Engineer: The target is 3-hydroxyisobutyryl-CoA hydrolase from Acetobacteraceae, possibly just one domain of it, and the binder is a 75-residue minibinder.

Target sequence: MTEDSLSGTDTVKTYRAGRLGRIVLDRPKQLNALDLTMAEGLARVLYAWRDDPGVQTVLLESATPRAFCAGGDLKALYQIIANQGAAAAQEAFSRAYKVMRVIAAYPKTTVSFLDGIAMGGGIGLGGHTRYRVVTERSVVAMPETSIGLTPDAGGLGC

Starting design: MSDALTLRLRRDPANGLPIYADIRKDPDSPDAVPVTRPDAADRPELPKRVAVEPRPGDRATVERRGNEWIVTLPI

Structure prediction before any mutation:
Amino acid sequence: MTEDSLSGTDTVKTYRAGRLGRIVLDRPKQLNALDLTMAEGLARVLYAWRDDPGVQTVLLESATPRAFCAGGDLKALYQIIANQGAAAAQEAFSRAYKVMRVIAAYPKTTVSFLDGIAMGGGIGLGGHTRYRVVTERSVVAMPETSIGLTPDAGGLGC
Amino acid sequence: MSDALTLRLRRDPANGLPIYADIRKDPDSPDAVPVTRPDAADRPELPKRVAVEPRPGDRATVERRGNEWIVTLPI
């Protein structure tokens, strides 16, 4: 099976099997935290496969059973703020959020394999697919429940 | 058109990686092409339990079959 370079990043691996397109999130040390590079790679793949008549179904999965996606990469976002300012960080957030909307409205069948942790922006990536395959390792975390904070749709993960 | 995507979750006997296949024809056919990630950083164990959401009204099914899971998803 041939990995292609369609995403343009090692953090998003892609494979084809007949009419199935596989997207593998591959930042395992960071629990697949979503940064701008990963979001742009996802967008490239999703747009390419949307228009590819050879792709019927898209499967989103992780290279590790520990996490599907632990949310947005807040450290990376903070670095954008510090180096380039708030407007650049808002643009980076907007691009990541757009990927989540593209997945939610995808015109082909989508499946997420939600093995391990899915939190914040990770729920945005994997929680709105047509089908969600879960295992005994699946954990959907609501940190505000643990510590009493109110979840806010305007948070950095949105 | 009553197409379905069938995912076959098992360990690849050659390298221990999970296998996924589009098996709309026959899940046991040698033509069912498993998708293997030979460069995966982790080699996850086969899940002990598997389920699909949404379940009601979608006819998605999950079946344990020997040492593998068969997940059928109408598409």

How does the binder sit?

Analyst: Its third strand pairs with a target strand, with backbone hydrogen bonds from binder Ala51 and Glu53 to target Val134 and Arg132. The preceding loop runs along target Thr135 to Arg137. Binder Leu5, Leu9 and Leu73 cover a hydrophobic patch that includes target Leu20, Phe113 and Val111. Every structure and every effect on binding here is computed, with nothing measured.

Engineer: Take binder Ala4 to Ser. The alanine is in the first strand and has no steady contact with the target.

Analyst: The calculation is indifferent, so the starting design remains the parent sequence, the best so far. Serine makes no steady contact either, and its hydroxyl presumably has nothing to bond with on the target.

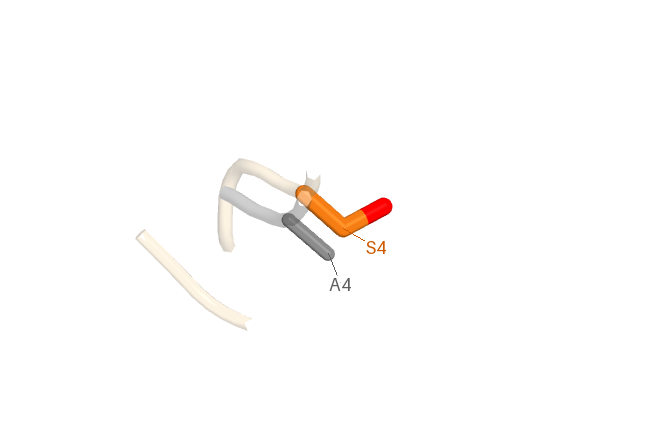
Ala4 to Ser, with no target residue near enough to draw; close-ups show the old side chain in gray, the new one in orange and target residues in blue. Throughout, dashed lines are the polar contacts of just the one model drawn; the text follows the consensus of the predictions, so the two can differ.

Engineer: What about Arg37 to Gln with Glu53 to Thr? Arg37, in a loop, grazes target Ala63, while Glu53 pairs with and rests against target Arg132.

Analyst: This mutant is neither favored nor disfavored, and is not kept. Gln37 has no steady contact, Thr53 preserves the pairing and packing, and binder Arg55 now meets target Arg130. Backbone hydrogen bonds can survive a change of side chain, which may explain the tolerance at 53.

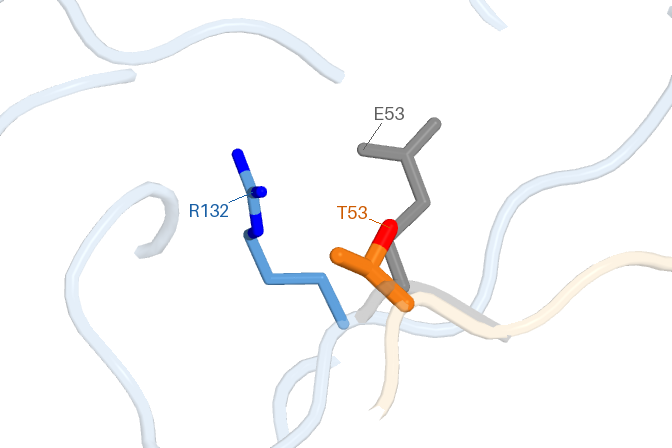
Glu53 to Thr, with target Arg132.

Engineer: Glu45 to Arg reverses a charge in the loop, where the backbone hydrogen-bonds to target Arg137. What happens?

Analyst: It comes out about level, and the parent sequence stands. Arg45 makes the same backbone bond, so the charge seems to matter little, even near a target arginine.

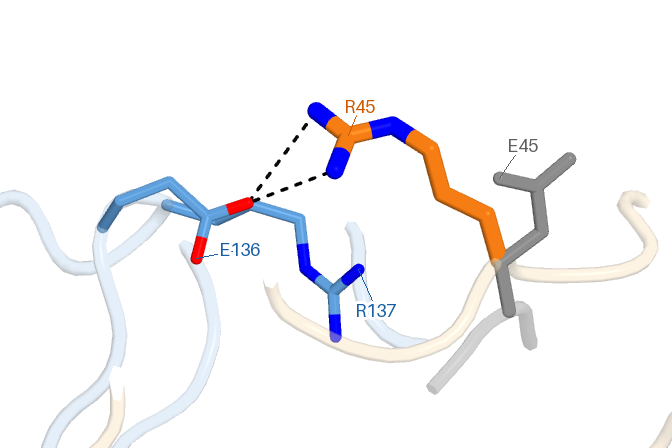
Glu45 to Arg, with target Glu136 and Arg137.

Engineer: And Leu5 to Ala? That first-strand leucine lies against target Leu20 and Thr57.

Analyst: The calculation disfavors it, so leucine stays. Ala5 has no steady contact. A methyl group is probably too short to reach the surface that leucine covers.

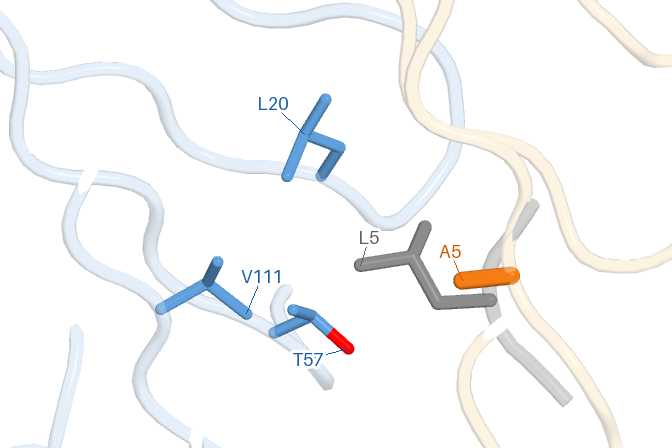
Leu5 to Ala, with target Leu20, Thr57 and Val111.

Engineer: How does Pro47 to Glu fare? The proline sits in the loop before the third strand, against target Thr135.

Analyst: It is strongly disfavored and is dropped. The calculation finds no reliable placement for the binder, so there are no new contacts to read. Proline restricts the backbone and offers a compact nonpolar ring, and losing either property could unsettle this loop.

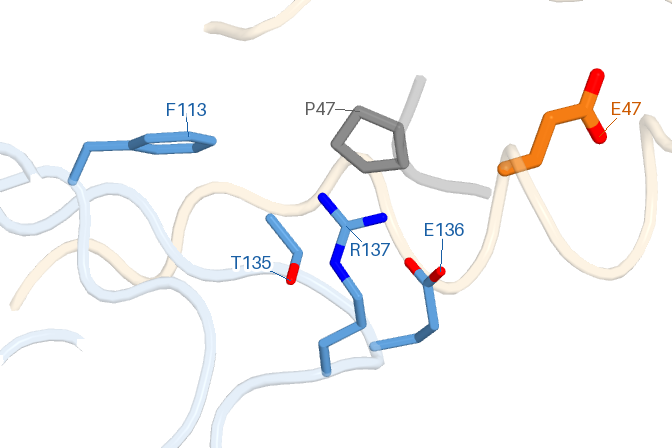
Pro47 to Glu, overlaid, with target Phe113, Thr135, Glu136 and Arg137.

Engineer: Consider Leu5 to Asn with Val35 to Ala. Leu5 meets target Leu20 and Thr57, and Val35, in a loop, just brushes target Arg22.

Analyst: The pair is heavily disfavored and discarded, with no trustworthy model of the complex. A polar amide is a poor substitute for leucine on a hydrophobic patch, which would fit the alanine result at 5. The share due to Val35 cannot be separated out.

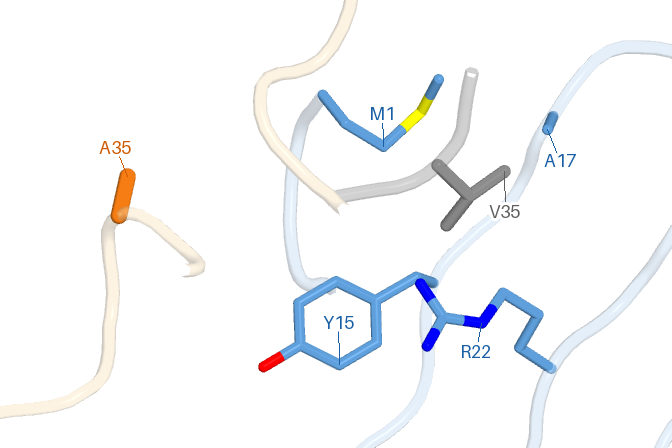
Val35 to Ala, overlaid, with target Met1, Tyr15, Ala17 and Arg22.

Engineer: What of Asp39 to Asn with Pro47 to Ala? Both are loop residues; Asp39 has no steady contact, and Pro47 rests on target Thr135.

Analyst: The calculation strongly disfavors this mutant and cannot settle on how it docks. The parent sequence stays. Both replacements of Pro47 give this result, which suggests that the ring itself matters, although Asn39 may contribute here.

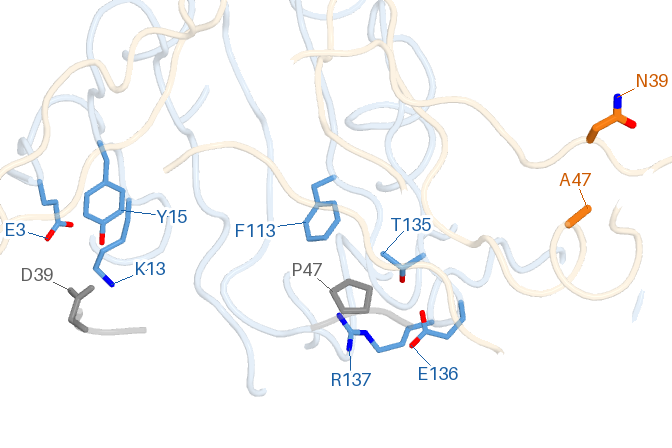
Pro47 to Ala and Asp39 to Asn, overlaid, with target residues including Lys13, Tyr15 and Thr135.

Engineer: Suppose Arg37, with its faint touch on target Ala63, goes to Tyr.

Analyst: That is favored by the calculation and joins the parent sequence. Tyr37 lightly touches target Ser62 and Phe113, and binder Ile23 gains packing on target Arg19. An aromatic ring may suit this edge of the hydrophobic patch better than arginine or glutamine, but such light contacts explain the gain only in part.

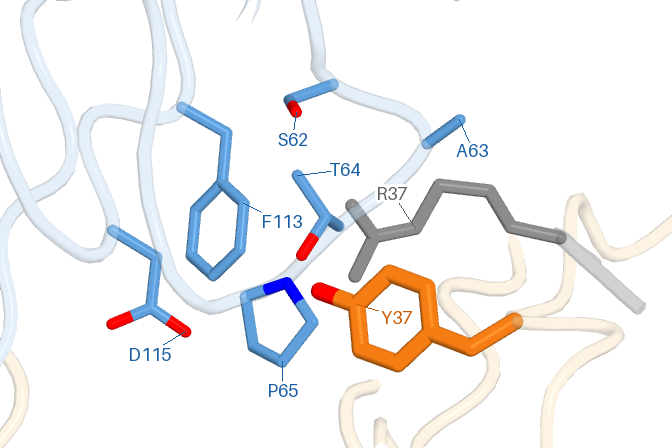
Arg37 to Tyr, overlaid, with target Ser62, Ala63, Thr64, Pro65, Phe113 and Asp115.

Engineer: How about Leu9 to Gln, where the first strand leans on target Phe113?

Analyst: It is disfavored, and Leu9 is retained. Gln9 has no steady contact and the binder shifts. Binder Asp12 gains a salt bridge to target Arg22 and Ala21 reaches target Phe113, but Asp3 loses its hydrogen bond to target Gln56 and Leu5 leaves target Leu20. A nonpolar side chain at 9 probably helps hold the strand in position.

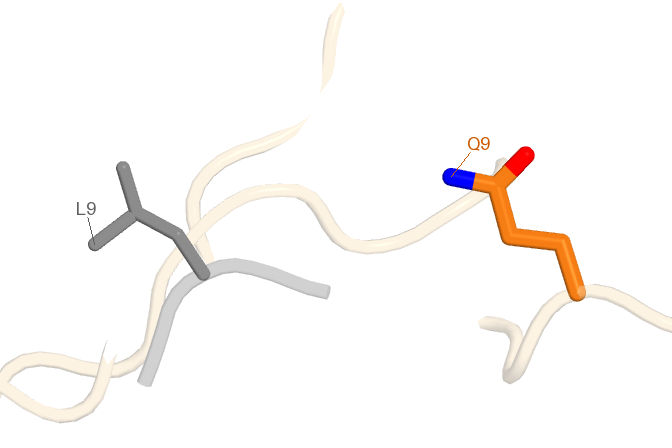
Leu9 to Gln, overlaid, with no target residue near enough to draw.

Engineer: Pro54 follows the third strand and lies against target Tyr131. What does Pro54 to Arg do?

Analyst: The calculation has no real preference, so the mutation is left out. Arg54 also lies against that tyrosine, suggesting that another side chain can supply this contact without proline's rigidity.

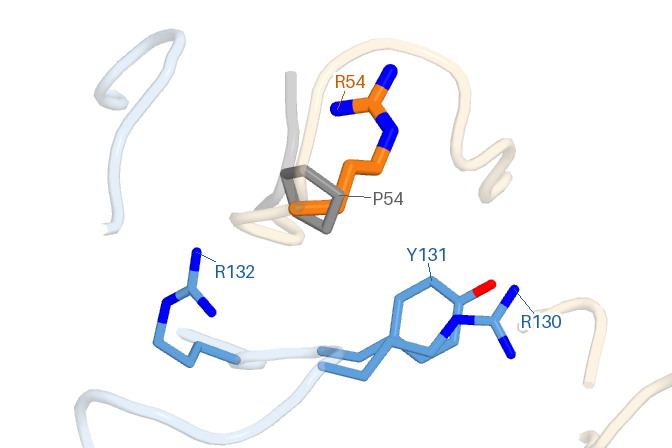
Pro54 to Arg, with target Arg130, Tyr131 and Arg132.

Engineer: And Leu7 to Trp? This first-strand leucine only skims target Leu59 and Val133.

Analyst: Tryptophan is strongly disfavored and not adopted. It does pack on both residues, and binder Tyr20 and Pro47 gain contacts with target Arg22 and Arg137. However, Asp3 loses target Gln56 and Leu5 loses target Leu20. The bulky ring may prop the strand away from the target, so that filling one spot costs contacts nearby.

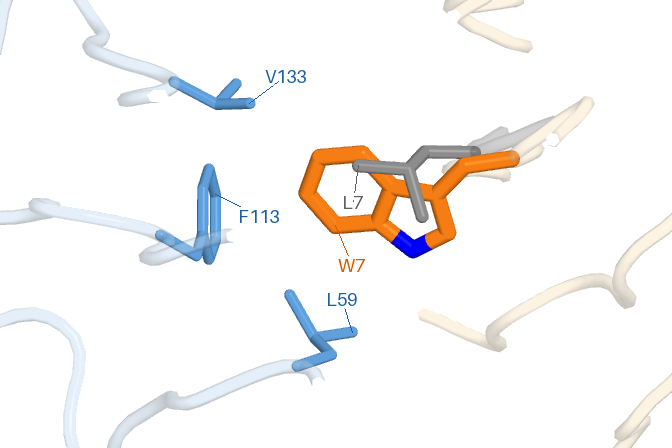
Leu7 to Trp, with target Leu59, Phe113 and Val133.

Engineer: Val50, in the third strand, makes glancing contact with target Val133, Val134 and Thr135. What about Val50 to Tyr?

Analyst: The calculation comes down heavily against it and gives no dependable docked structure, so valine stays. Tyrosine may be too large to fit where the strands pair. A light contact need not mean spare room.

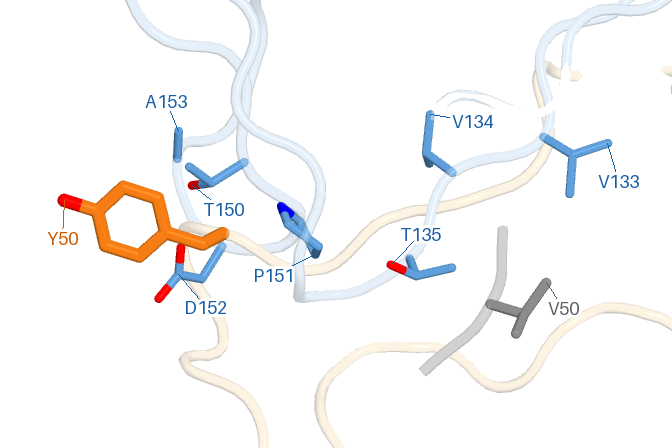
Val50 to Tyr, overlaid, with target residues including Val133, Val134, Thr135 and Pro151.

Engineer: Take Pro18 to Glu, in the second strand. The proline has no steady contact with the target.

Analyst: This mutant is strongly favored and becomes the parent sequence. Glu18 has no steady contact either, but further along the binder, Ala21 packs on target Arg22, Ile23 reaches target Gln56, and Asp26 hydrogen-bonds to the backbone of target Arg19. The effect looks indirect. Proline lacks a backbone NH and often distorts strands, so replacing it may let this one lie better.

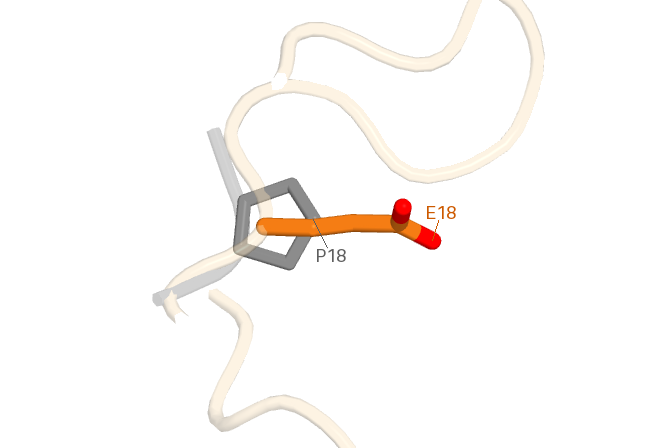
Pro18 to Glu, with no target residue near enough to draw.

Engineer: What if Leu9, against target Phe113, goes to Phe?

Analyst: It is about even in the calculation, and leucine stays. Phe9 keeps the contact. Together with the glutamine result, this suggests that the position needs a hydrophobic side chain but gains nothing from an aromatic one.

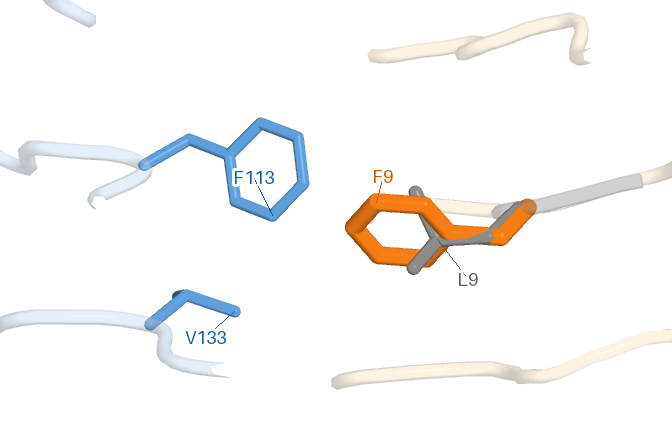
Leu9 to Phe, with target Phe113 and Val133.

Engineer: Consider Glu53 to Tyr with Pro54 to Tyr. Glu53 pairs with and packs on target Arg132, and Pro54 touches target Tyr131.

Analyst: The calculation favors the pair, and both enter the parent sequence. Tyr53 keeps the pairing, adds a backbone hydrogen bond to target Arg132, and extends its packing to target Val134. Tyr54 lies on target Tyr131. Binder Arg55 bonds to the backbone of target His128 and, with Asp58, packs on target Arg130, while Asp26, Pro30 and Ile75 lose some packing. Broad rings may cover this stretch better than Thr53 or Arg54 do, but neither tyrosine can be credited alone.

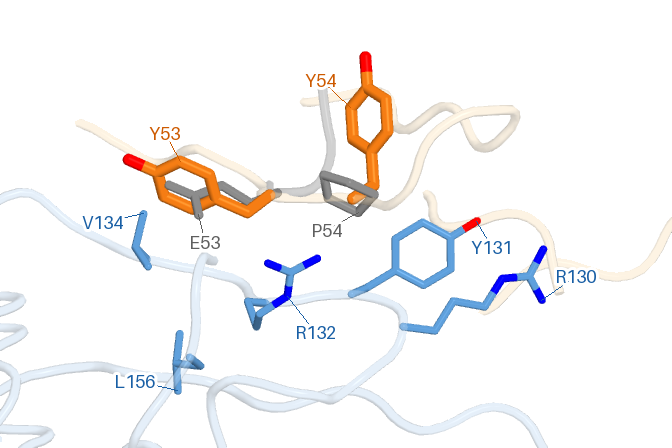
Glu53 to Tyr and Pro54 to Tyr, with target Arg130, Tyr131, Arg132, Val134 and Leu156.

Engineer: How does Ala51 to Met do? The alanine pairs through its backbone with target Val134.

Analyst: It is neither favored nor disfavored, and is not carried forward. Met51 keeps the pairing and packs on target Val134 and Gly157, while binder Tyr53 reaches target Ser146. The added contact brings no evident gain, so the backbone probably does the main work here.

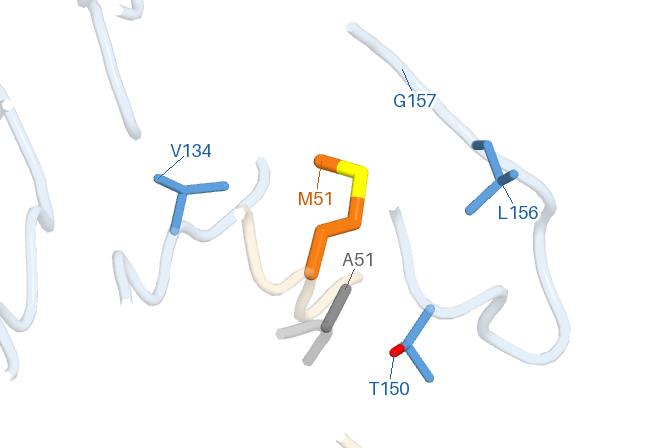
Ala51 to Met, with target Val134, Thr150, Leu156 and Gly157.

Engineer: And Ile23 to Asp with Glu45 to Asp? Ile23, in the second strand, lies on target Arg19, Leu20 and Gln56, and Glu45 bonds through its backbone to target Arg137.

Analyst: The combination is disfavored, leaving the parent sequence unchanged. Asp23 forms a salt bridge with target Arg19 but gives up target Leu20 and Gln56. Asp45 keeps its backbone bond, and binder Arg49 loses packing on target Glu136. Since 45 tolerates arginine, the lost isoleucine packing is the likelier cause, though it is not isolated. An exposed salt bridge often fails to repay lost hydrophobic contact.

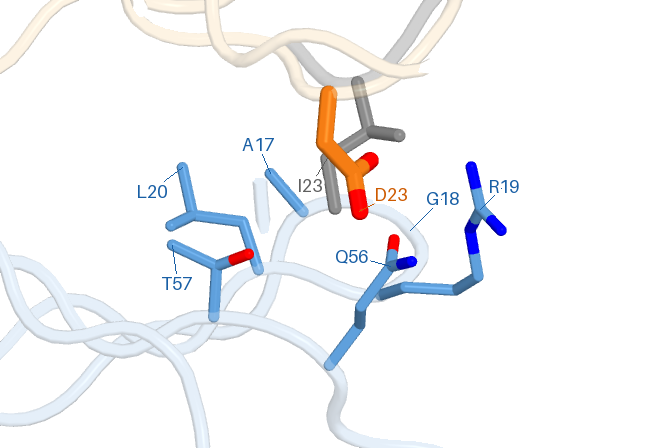
Ile23 to Asp, with target residues including Arg19, Leu20, Gln56 and Thr57.

Engineer: What about Pro74 to Thr, in the fifth strand, where the backbone hydrogen-bonds to target Tyr131?

Analyst: The calculation treats them about equally, and proline stays. Thr74 keeps the bond, which apparently needs no particular side chain. Binder Tyr53, Tyr54 and Ala60 pick up contacts with target Cys158, Thr150 and Tyr131, without a predicted benefit.

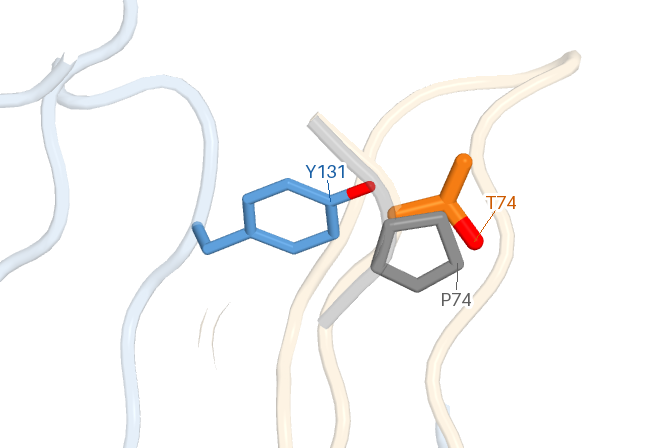
Pro74 to Thr, with target Tyr131.

Engineer: Which design comes out best overall?

Analyst: The one combining Pro18 to Glu, Arg37 to Tyr, Glu53 to Tyr and Pro54 to Tyr. It is strongly favored over the start, and its interface is predicted with confidence. In this model Tyr37 packs on target Ala63, Thr64 and Pro65.

Final design: MSDALTLRLRRDPANGLEIYADIRKDPDSPDAVPVTYPDAADRPELPKRVAVYYRPGDRATVERRGNEWIVTLPI

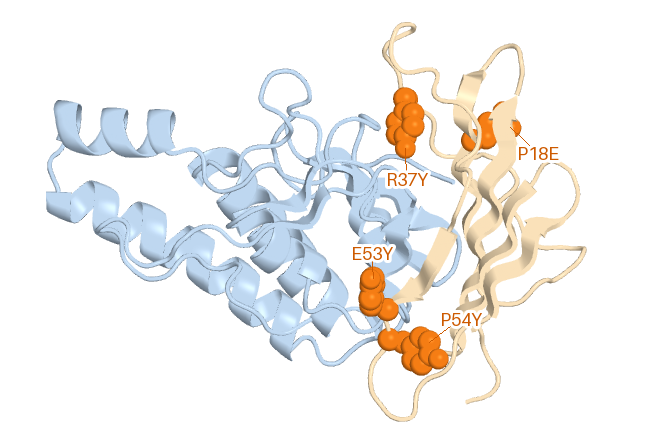
The final complex, with the target in pale blue, the binder in pale orange and side chains that differ from the start as orange spheres.

Engineer: So what does this target want from a binder?

Analyst: The predictions favor a binder that follows target Arg132 to Arg137 with backbone hydrogen bonds, keeping proline at binder position 47 and compact valine at 50. Side chains at 45, 51 and 74 seem freer to vary. They also favor hydrophobic cover: leucine at 5 against target Leu20, leucine or phenylalanine at 9 against target Phe113, and probably isoleucine at 23. Tyrosine is preferred at 37, tyrosines at 53 and 54 are preferred as a pair, and glutamate is favored over proline at 18.

By the same predictions, avoid shrinking Leu5, making the hydrophobic contacts polar, replacing Pro47, or putting large rings at 7 and 50. An added contact seems useful only when the rest of the interface stays seated.